Designing a minibinder against ferrous iron transport protein A

A site that mixes acidic, basic and nonpolar side chains poses a chemical problem: a binder must cover the nonpolar surface without stranding nearby charges away from water. Bacterial ferrous iron transport protein A presented such a site to a 93-residue minibinder. None of these binders was made or assayed, so all structures and binding effects are predictions.

Target sequence: MQERNRHQHGKRQRLQTGQEGHLSDLDRGQKAIVLDFHNDNAALRRRLLDMGITKGVEIEIKKIAPLGDPVDIRLRGYELCIRRKDMRSIDIKVVK

Starting binder sequence: GENFGYFEVNSGYDKETGSYYIIISKLKDPEKIEKIKKIHKKYKELFFKQKKNMMINPIIKDGKIIIKIYPESKEDKELAKKIINEVIEVLKQ

Structure prediction before any mutation:
């Protein structure tokens, strides 16, 4: 338990196994299962589905570019780059 | 196509996703596969280094290679076309 540090930036708090959040909240090396999408942008949803980002898929954060964008992720046996802004639309549950 | 196990190529622009794409099915020529992997690695490294806001999504699975690029600017659209053409040129060899 951190004794004096309850100072956490809202979106920067590291999610732990079993917690839900957004894919954009994850750090390098974390794995999560996609739960749903939380936006009304049909074009973005279509792109995410087209990339193989579907409910139930496991995603691992592989690399984050120096300025935090883009992010390299692994899913379905392949890797791809995705913008952090698009990752904010993906609800996940951390599995490791 | 070339006689490396009868492969198929489908490329174009998908207005619904805003992507430039190339889909290569049943490609088995290891030299061409390696060249395509090098193209992907080159541009993935370039985008990270140059802070470009463009996604490159190479998928290599079960003899199927899928590259989709989702450009966000006119400059990135021209680069996406160039990348797809580089892949096509490898396939013509």
């Amino acid at each position: 338990m951190q004794e004096r540090n309850r100072h956490q930036h809202g979106k920067r708090q590291r999610l732990q196994t079993g917690q839900e959040g957004h894919l954009s909240d994850l750090d390098r090396g974390q794995k999560a299962i996609v739960l749903d999408f939380h936006n009304d942008n049909a074009a973005l949803r279509r792109r995410l589905l087209d990339m193989g980002i579907t409910k139930g898929v496991e995603i691992e954060i592989k690399k984050i570019a120096p300025l935090g964008d883009p992010v390299d992720i692994r899913l379905r046996g392949y890797e791809l780059c995705i913008r952090r802004k698009d990752m904010r639309s993906i609800d996940i549950k951390v599995v490791k | 196509g070339e006689n490396f196990g009868y492969f198929e190529v489908n490329s174009g622009y998908d207005k619904e996703t805003g992507s430039y794409y190339i889909i290569i099915s049943k490609l088995k020529d290891p030299e061409k596969i390696e060249k395509i992997k090098k193209i992907h690695k080159k541009y993935k490294e370039l985008f990270f280094k140059q802070k470009k806001n463009m996604m490159i999504n190479p998928i290599i699975k079960d003899g199927k290679i899928i590259i989709k690029i989702y450009p966000e600017s006119k400059e990135d659209k021209e680069l996406a076309k160039k990348i797809i053409n580089e892949v096509i040129e490898v396939l013509k060899q």

Each design changed the baseline, meaning the best binder so far, and was compared with it.

1. E2K reversed the charge of a binder loop residue that had no stable contact with the target. Predicted binding was essentially unchanged, and the baseline stood. The lysine also found no partner, which probably explains the indifference.

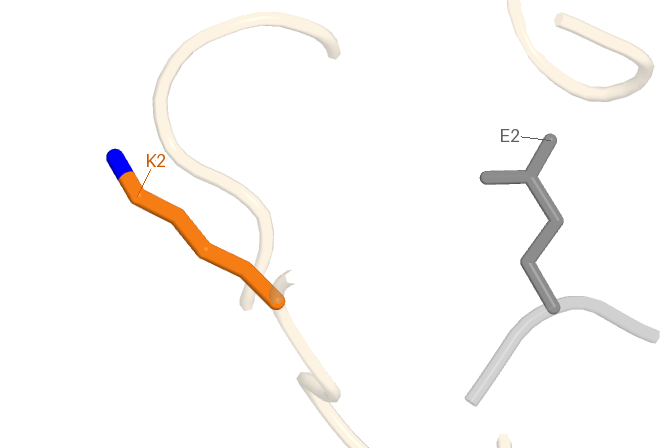
E2K, with the old binder overlaid on the new pose, the old side chain gray and the new orange; target residues, blue in close-ups, are too distant to appear. These views use one predicted model apiece and draw its polar contacts as dashes; the text goes by what most predictions agree on, which may be fewer bonds.

2. P58Y replaced a proline in the binder's third strand that grazed target Tyr78 and Glu79. The calculation disfavored it. The binder could not be placed reliably on the target, so no contacts were available to explain the loss.

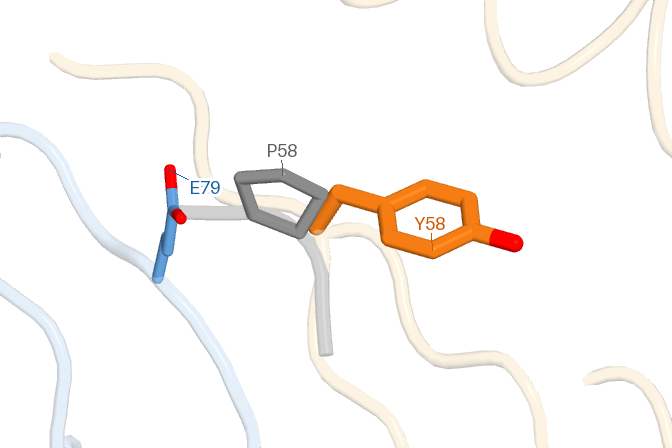
P58Y beside target Glu79.

3. F48E and I60E introduced two acids. Binder Phe48, in the first helix, had rested against target Lys63, Ala65, Pro70 and Asp72, while Ile60, in the third strand, had no lasting contact. The pair was predicted to destabilize the complex. Glu48 retained packing on Pro70 but lay near the like-charged Asp72, Glu60 stayed unengaged, and binder Lys44 lost its salt bridge to target Glu79. Poorer packing and charge pairing in this pose may have contributed, though neither change was isolated.

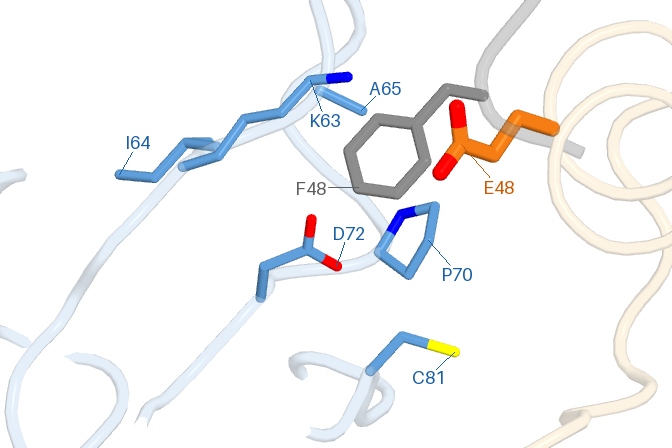
F48E among target Lys63, Ala65, Pro70 and Asp72.

4. F48E was next combined with the loop changes K51L, K52L and M55I. Binder Phe48 had covered the patch around target Pro70, Lys51 had touched target Leu67, Lys52 had been free, and Met55 had lain on target Met51, Cys81 and Ile82. This design came out ahead in the prediction and became the baseline. In a shifted pose, Glu48 met target Ala65 and Pro70, Ile55 met Ile82, and neither leucine held a contact. Binder Phe47 now reached target Pro70 and Arg83, and binder Asn53 gained a backbone hydrogen bond to Arg83. The new seating may explain the gain, which cannot be assigned to one change.

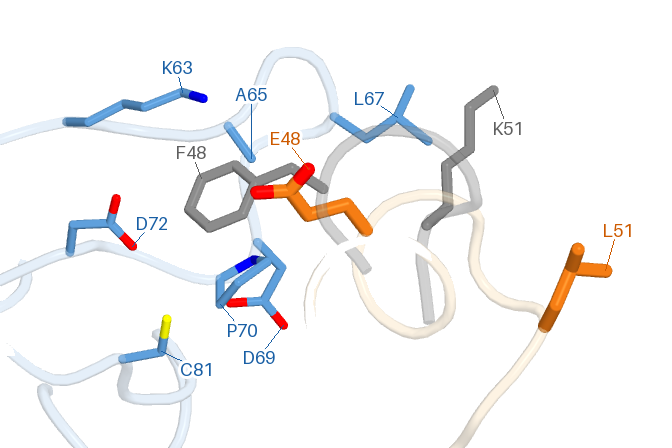
F48E and K51L with target Lys63, Ala65, Leu67 and Pro70.

5. F47L, N53F, N57H and K68Y came together. Binder Phe47 had contacted target Asp69, Pro70 and Arg83, and Asn53 had bonded to that arginine. On the binder's strands, Asn57 had touched target Leu80 and Cys81, hydrogen-bonding to the latter's backbone, and Lys68 had paired with target Asp50. Predicted binding was sharply reduced. No dependable pose emerged, perhaps because several anchors were disturbed at once.

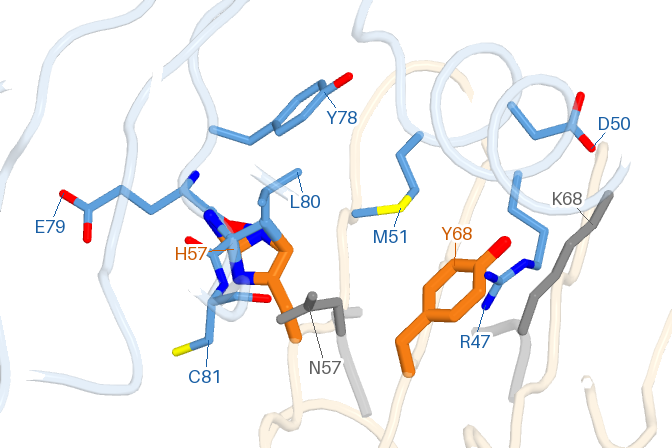
N57H and K68Y with target Asp50, Met51, Leu80 and Cys81.

6. P58Y and I60E altered third-strand residues that only brushed target Glu79 and Tyr78, respectively. The pair was favored by the calculation and carried forward. Tyr58 still only brushed Glu79, and Glu60 had no steady partner. Elsewhere, binder Glu48 gained a salt bridge to target Lys63, and binder Asn53 and Glu72 gained polar contacts with target Arg83, although some packing on target Cys81 was lost. The benefit was probably indirect. Both changes had appeared in losing designs, so their effect apparently depended on the surrounding sequence.

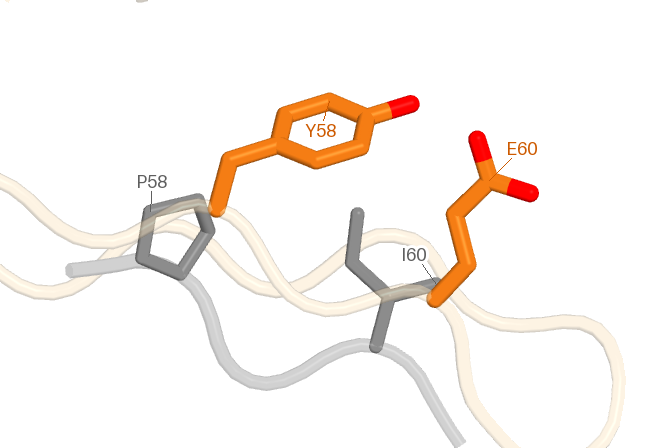
P58Y and I60E, with no target residue near enough to draw.

7. K44E and P71A replaced a first-helix lysine paired with target Asp72 and a loop proline whose backbone hydrogen-bonded to target Arg47. Together they were expected to hurt binding. Glu44 faced the negative charge of Asp72, and Ala71 lost contact. Turning an attraction into a repulsion is a plausible cause, though the missing hydrogen bond may also have counted.

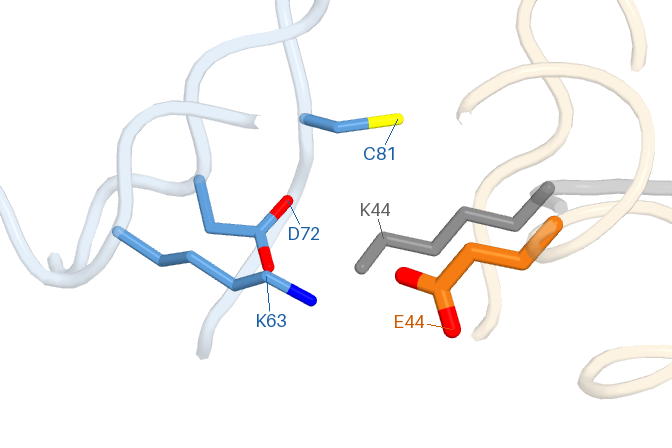
K44E near target Lys63, Asp72 and Cys81.

8. K44R, E48Q, K68M and Y70T spanned the site. The first three positions had formed salt bridges with target Asp72, Lys63 and Asp50, respectively. Binder Tyr70, in a loop, had lain against target Arg47 and Met51 and hydrogen-bonded to Asp50. The design fell far behind in the prediction. The binder moved, with Arg44 pairing with target Asp72 and Glu79, Gln48 bonding to Asp72, and Met68 and Thr70 offering only packing. Losing the polar partners of Asp50 and Lys63 may have outweighed the new bonds.

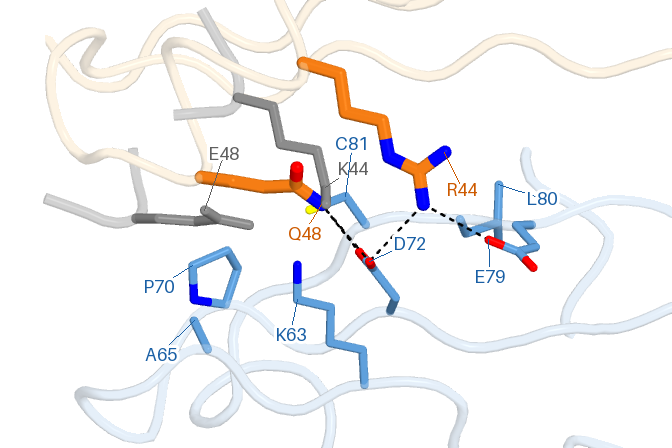
E48Q and K44R with target Lys63, Asp72 and Glu79.

9. T17E changed a loop threonine that touched target Asp50 and made a backbone hydrogen bond to target Arg47. The calculation showed no clear preference, so the baseline remained. Glu17 kept both contacts and reached target Arg46, but placed its charge near Asp50, which lost its hydrogen bond to binder Tyr70. Gains and losses seemingly cancelled.

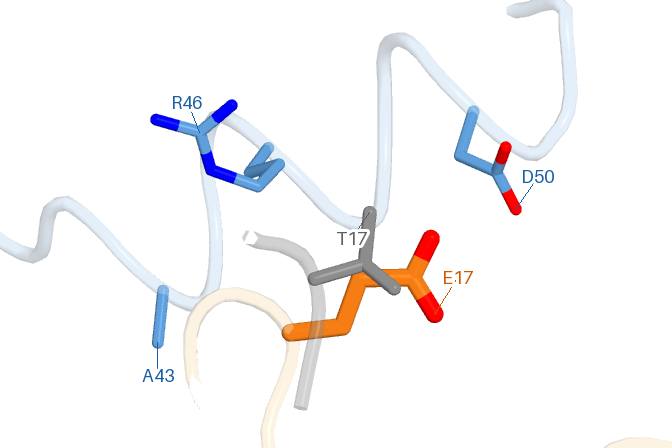
T17E beside target Ala43, Arg46 and Asp50.

10. Y70K removed the binder tyrosine that contacted target Arg47, Asp50 and Met51. Predicted binding stayed about level, and the change was not kept. Lys70 leaned on Arg47 despite their like charges, while binder Thr17 gained packing on target Arg46 and Arg47. Such adjustments may have compensated for the missing ring.

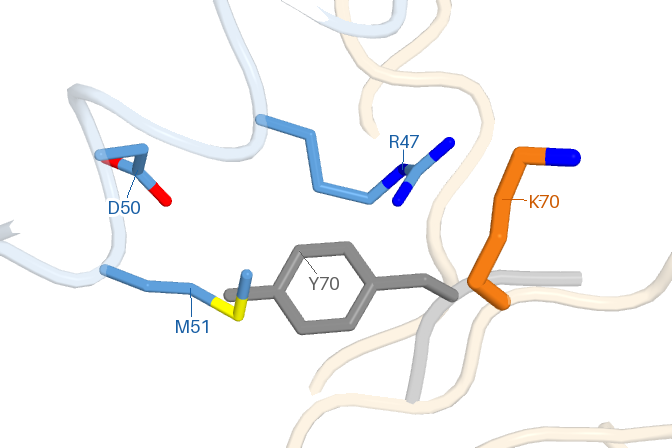
Y70K with target Arg47, Asp50 and Met51.

11. F47M, E48L, I55M and I59K were made together. Binder Phe47 had touched target Pro70 and Arg83, and Glu48 had engaged target Lys63, Ala65 and Pro70. Ile55 had covered target Cys81, Ile82 and Arg83, and Ile59 had rested on target Tyr78. The set was predicted to destabilize the complex severely. Its pose was uncertain, and disrupted packing is only a possible explanation.

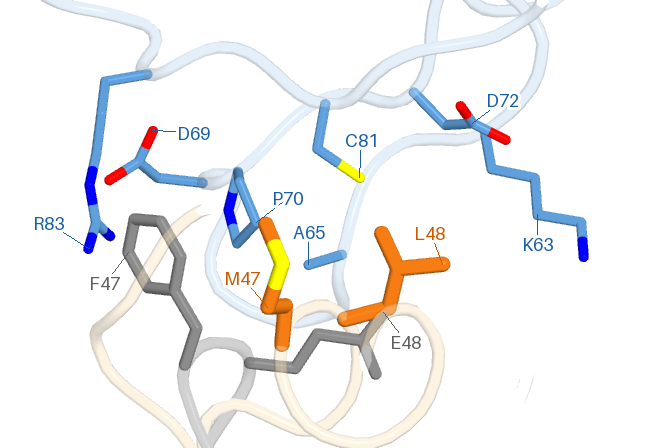
E48L and F47M with target Lys63, Pro70 and Arg83.

12. K44R, I55A, N57I and K68H replaced the lysines paired with target Asp72 and Asp50, along with two binder residues lining target Leu80 through Arg83. The calculation strongly disfavored the combination. No trustworthy arrangement was found; shrinking a nonpolar contact while altering several polar ones may have removed too much support.

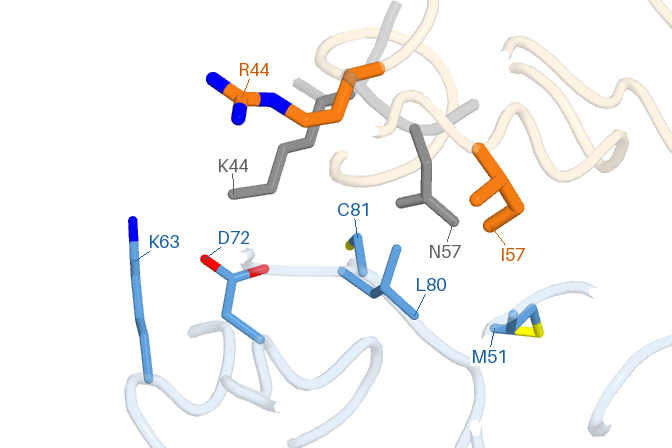
N57I and K44R with target Asp72, Leu80 and Cys81.

13. D76N neutralized a residue in the binder's second helix that had no persistent target contact. Predicted binding improved, and this design became the baseline. Asn76 also stayed off the interface, but binder Thr17 gained packing on target Arg46, binder Gln50 bonded to the backbone of target Asp69, and binder Glu72 paired with target Lys85. The effect was presumably indirect, by a route the contacts did not reveal.

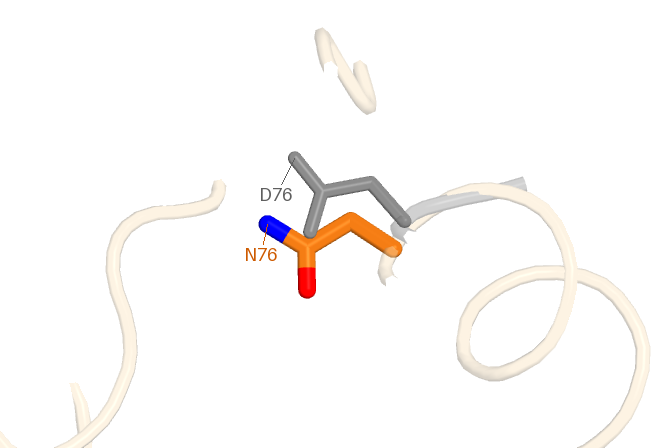
D76N, with no target residue within drawing distance.

14. E48R and N57I replaced the glutamate paired with target Lys63 and the asparagine bonded to the backbone of target Cys81. The pair was expected neither to help nor to hurt appreciably, and was not retained. Arg48 formed a salt bridge with target Asp72, while binder Lys44 switched to target Glu79. Ile57 settled against target Met51, Tyr78 and Leu80. One workable set of interactions had apparently replaced another.

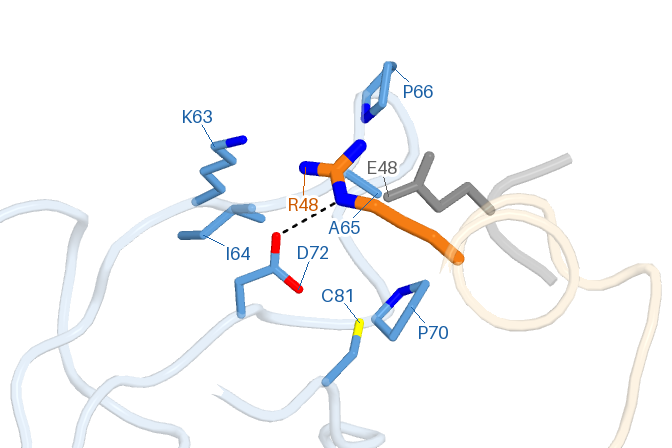
E48R among target Lys63, Ala65, Asp72 and Cys81.

15. I55E put an acid where isoleucine had covered target Cys81, Ile82 and Arg83. Predicted binding was reduced. Glu55 lost the Ile82 contact and sat near target Asp86, and binder Asn53 lost its backbone bond to Arg83. A carboxylate is costly to withdraw from water and probably suited this partly nonpolar patch poorly.

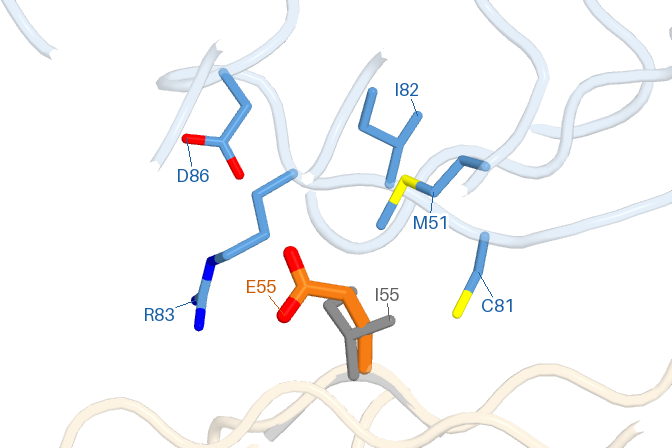
I55E with target Cys81, Ile82, Arg83 and Asp86.

16. E16Y, T17L, E48I and K49L made the binder more hydrophobic. Its loop residues Glu16 and Thr17 had engaged target Arg46, Glu48 had paired with target Lys63, and Lys49 had skimmed target Leu67. The design came out behind in the prediction. Tyr16 and Leu17 lay against Arg46, Ile48 touched only target Pro70, and Leu49 was unengaged. Packing apparently did not repay the lost salt bridges.

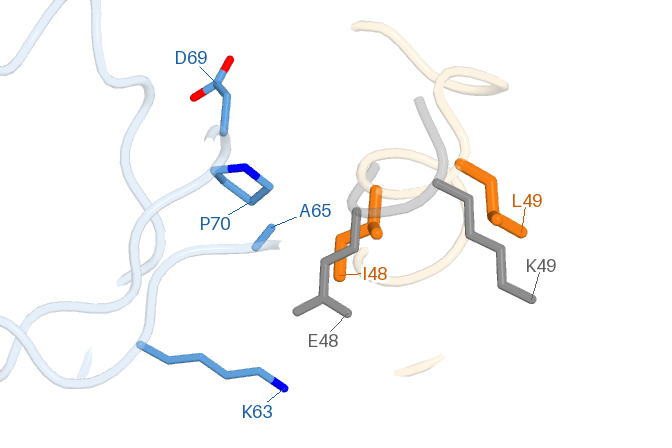
E48I and K49L near target Lys63, Ala65, Asp69 and Pro70.

17. E16F and I55E replaced the acid paired with target Arg46 and the isoleucine covering target Cys81 through Arg83. The calculation disfavored them. Phe16 packed against Arg46 and kept the backbone hydrogen bond, but not the salt bridge. Glu55 paired with Arg83, yet again lost Ile82 and approached target Asp86, suggesting that even a salt bridge did not make up for the isoleucine.

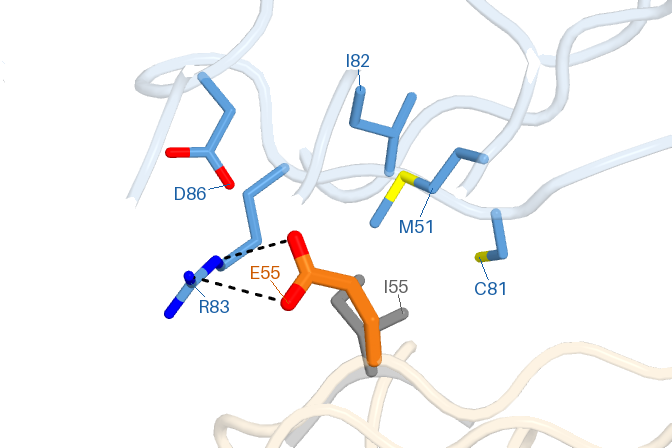
I55E beside target Met51, Ile82, Arg83 and Asp86.

The best binder overall was design 13, which carried F48E, K51L, K52L, M55I, P58Y, I60E and D76N. Its predicted binding was greatly improved over the start, and its interface was modelled with confidence.

Final binder sequence: GENFGYFEVNSGYDKETGSYYIIISKLKDPEKIEKIKKIHKKYKELFEKQLLNMIINYIEKDGKIIIKIYPESKENKELAKKIINEVIEVLKQ

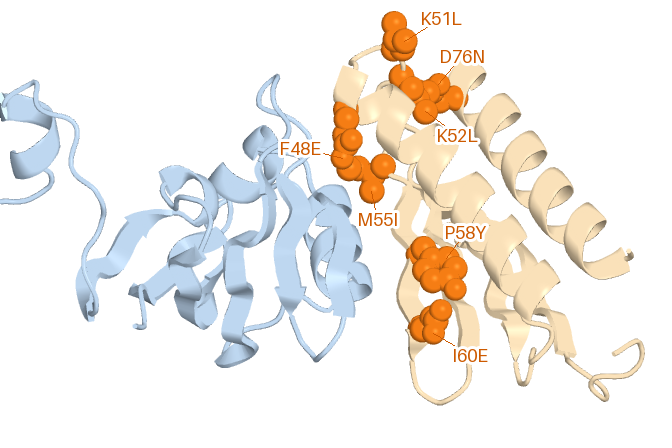
The final complex, with the target pale blue, the binder pale orange and side chains that differ from the start as orange spheres.

The predictions favored a binder with nonpolar side chains at the center of the site: Ile55 on target Cys81 and Ile82, Phe47 on target Pro70 and Arg83, and Ile59 on target Tyr78. Only position 55 among these was probed alone. Binder Asn53 and Asn57 added hydrogen bonds to target Arg83 and Cys81, although isoleucine at 57 was tolerated alongside arginine at 48.

Around that center, the predictions favored complementary charges: binder Lys44 and Lys68 against target Asp72 and Asp50, binder Glu16 against target Arg46, and binder Glu72 against target Arg47, Arg83 and Lys85. Binder position 48 could pair with either target Lys63 or Asp72, and positions 17 and 70 each tolerated a charged replacement. The calculation argued against an acid at binder position 55, and less directly against an acid at 44, trading salt bridges for hydrophobic contacts, or replacing several anchors together. It also rewarded some changes with little direct contact, including ones that had lost in an earlier sequence.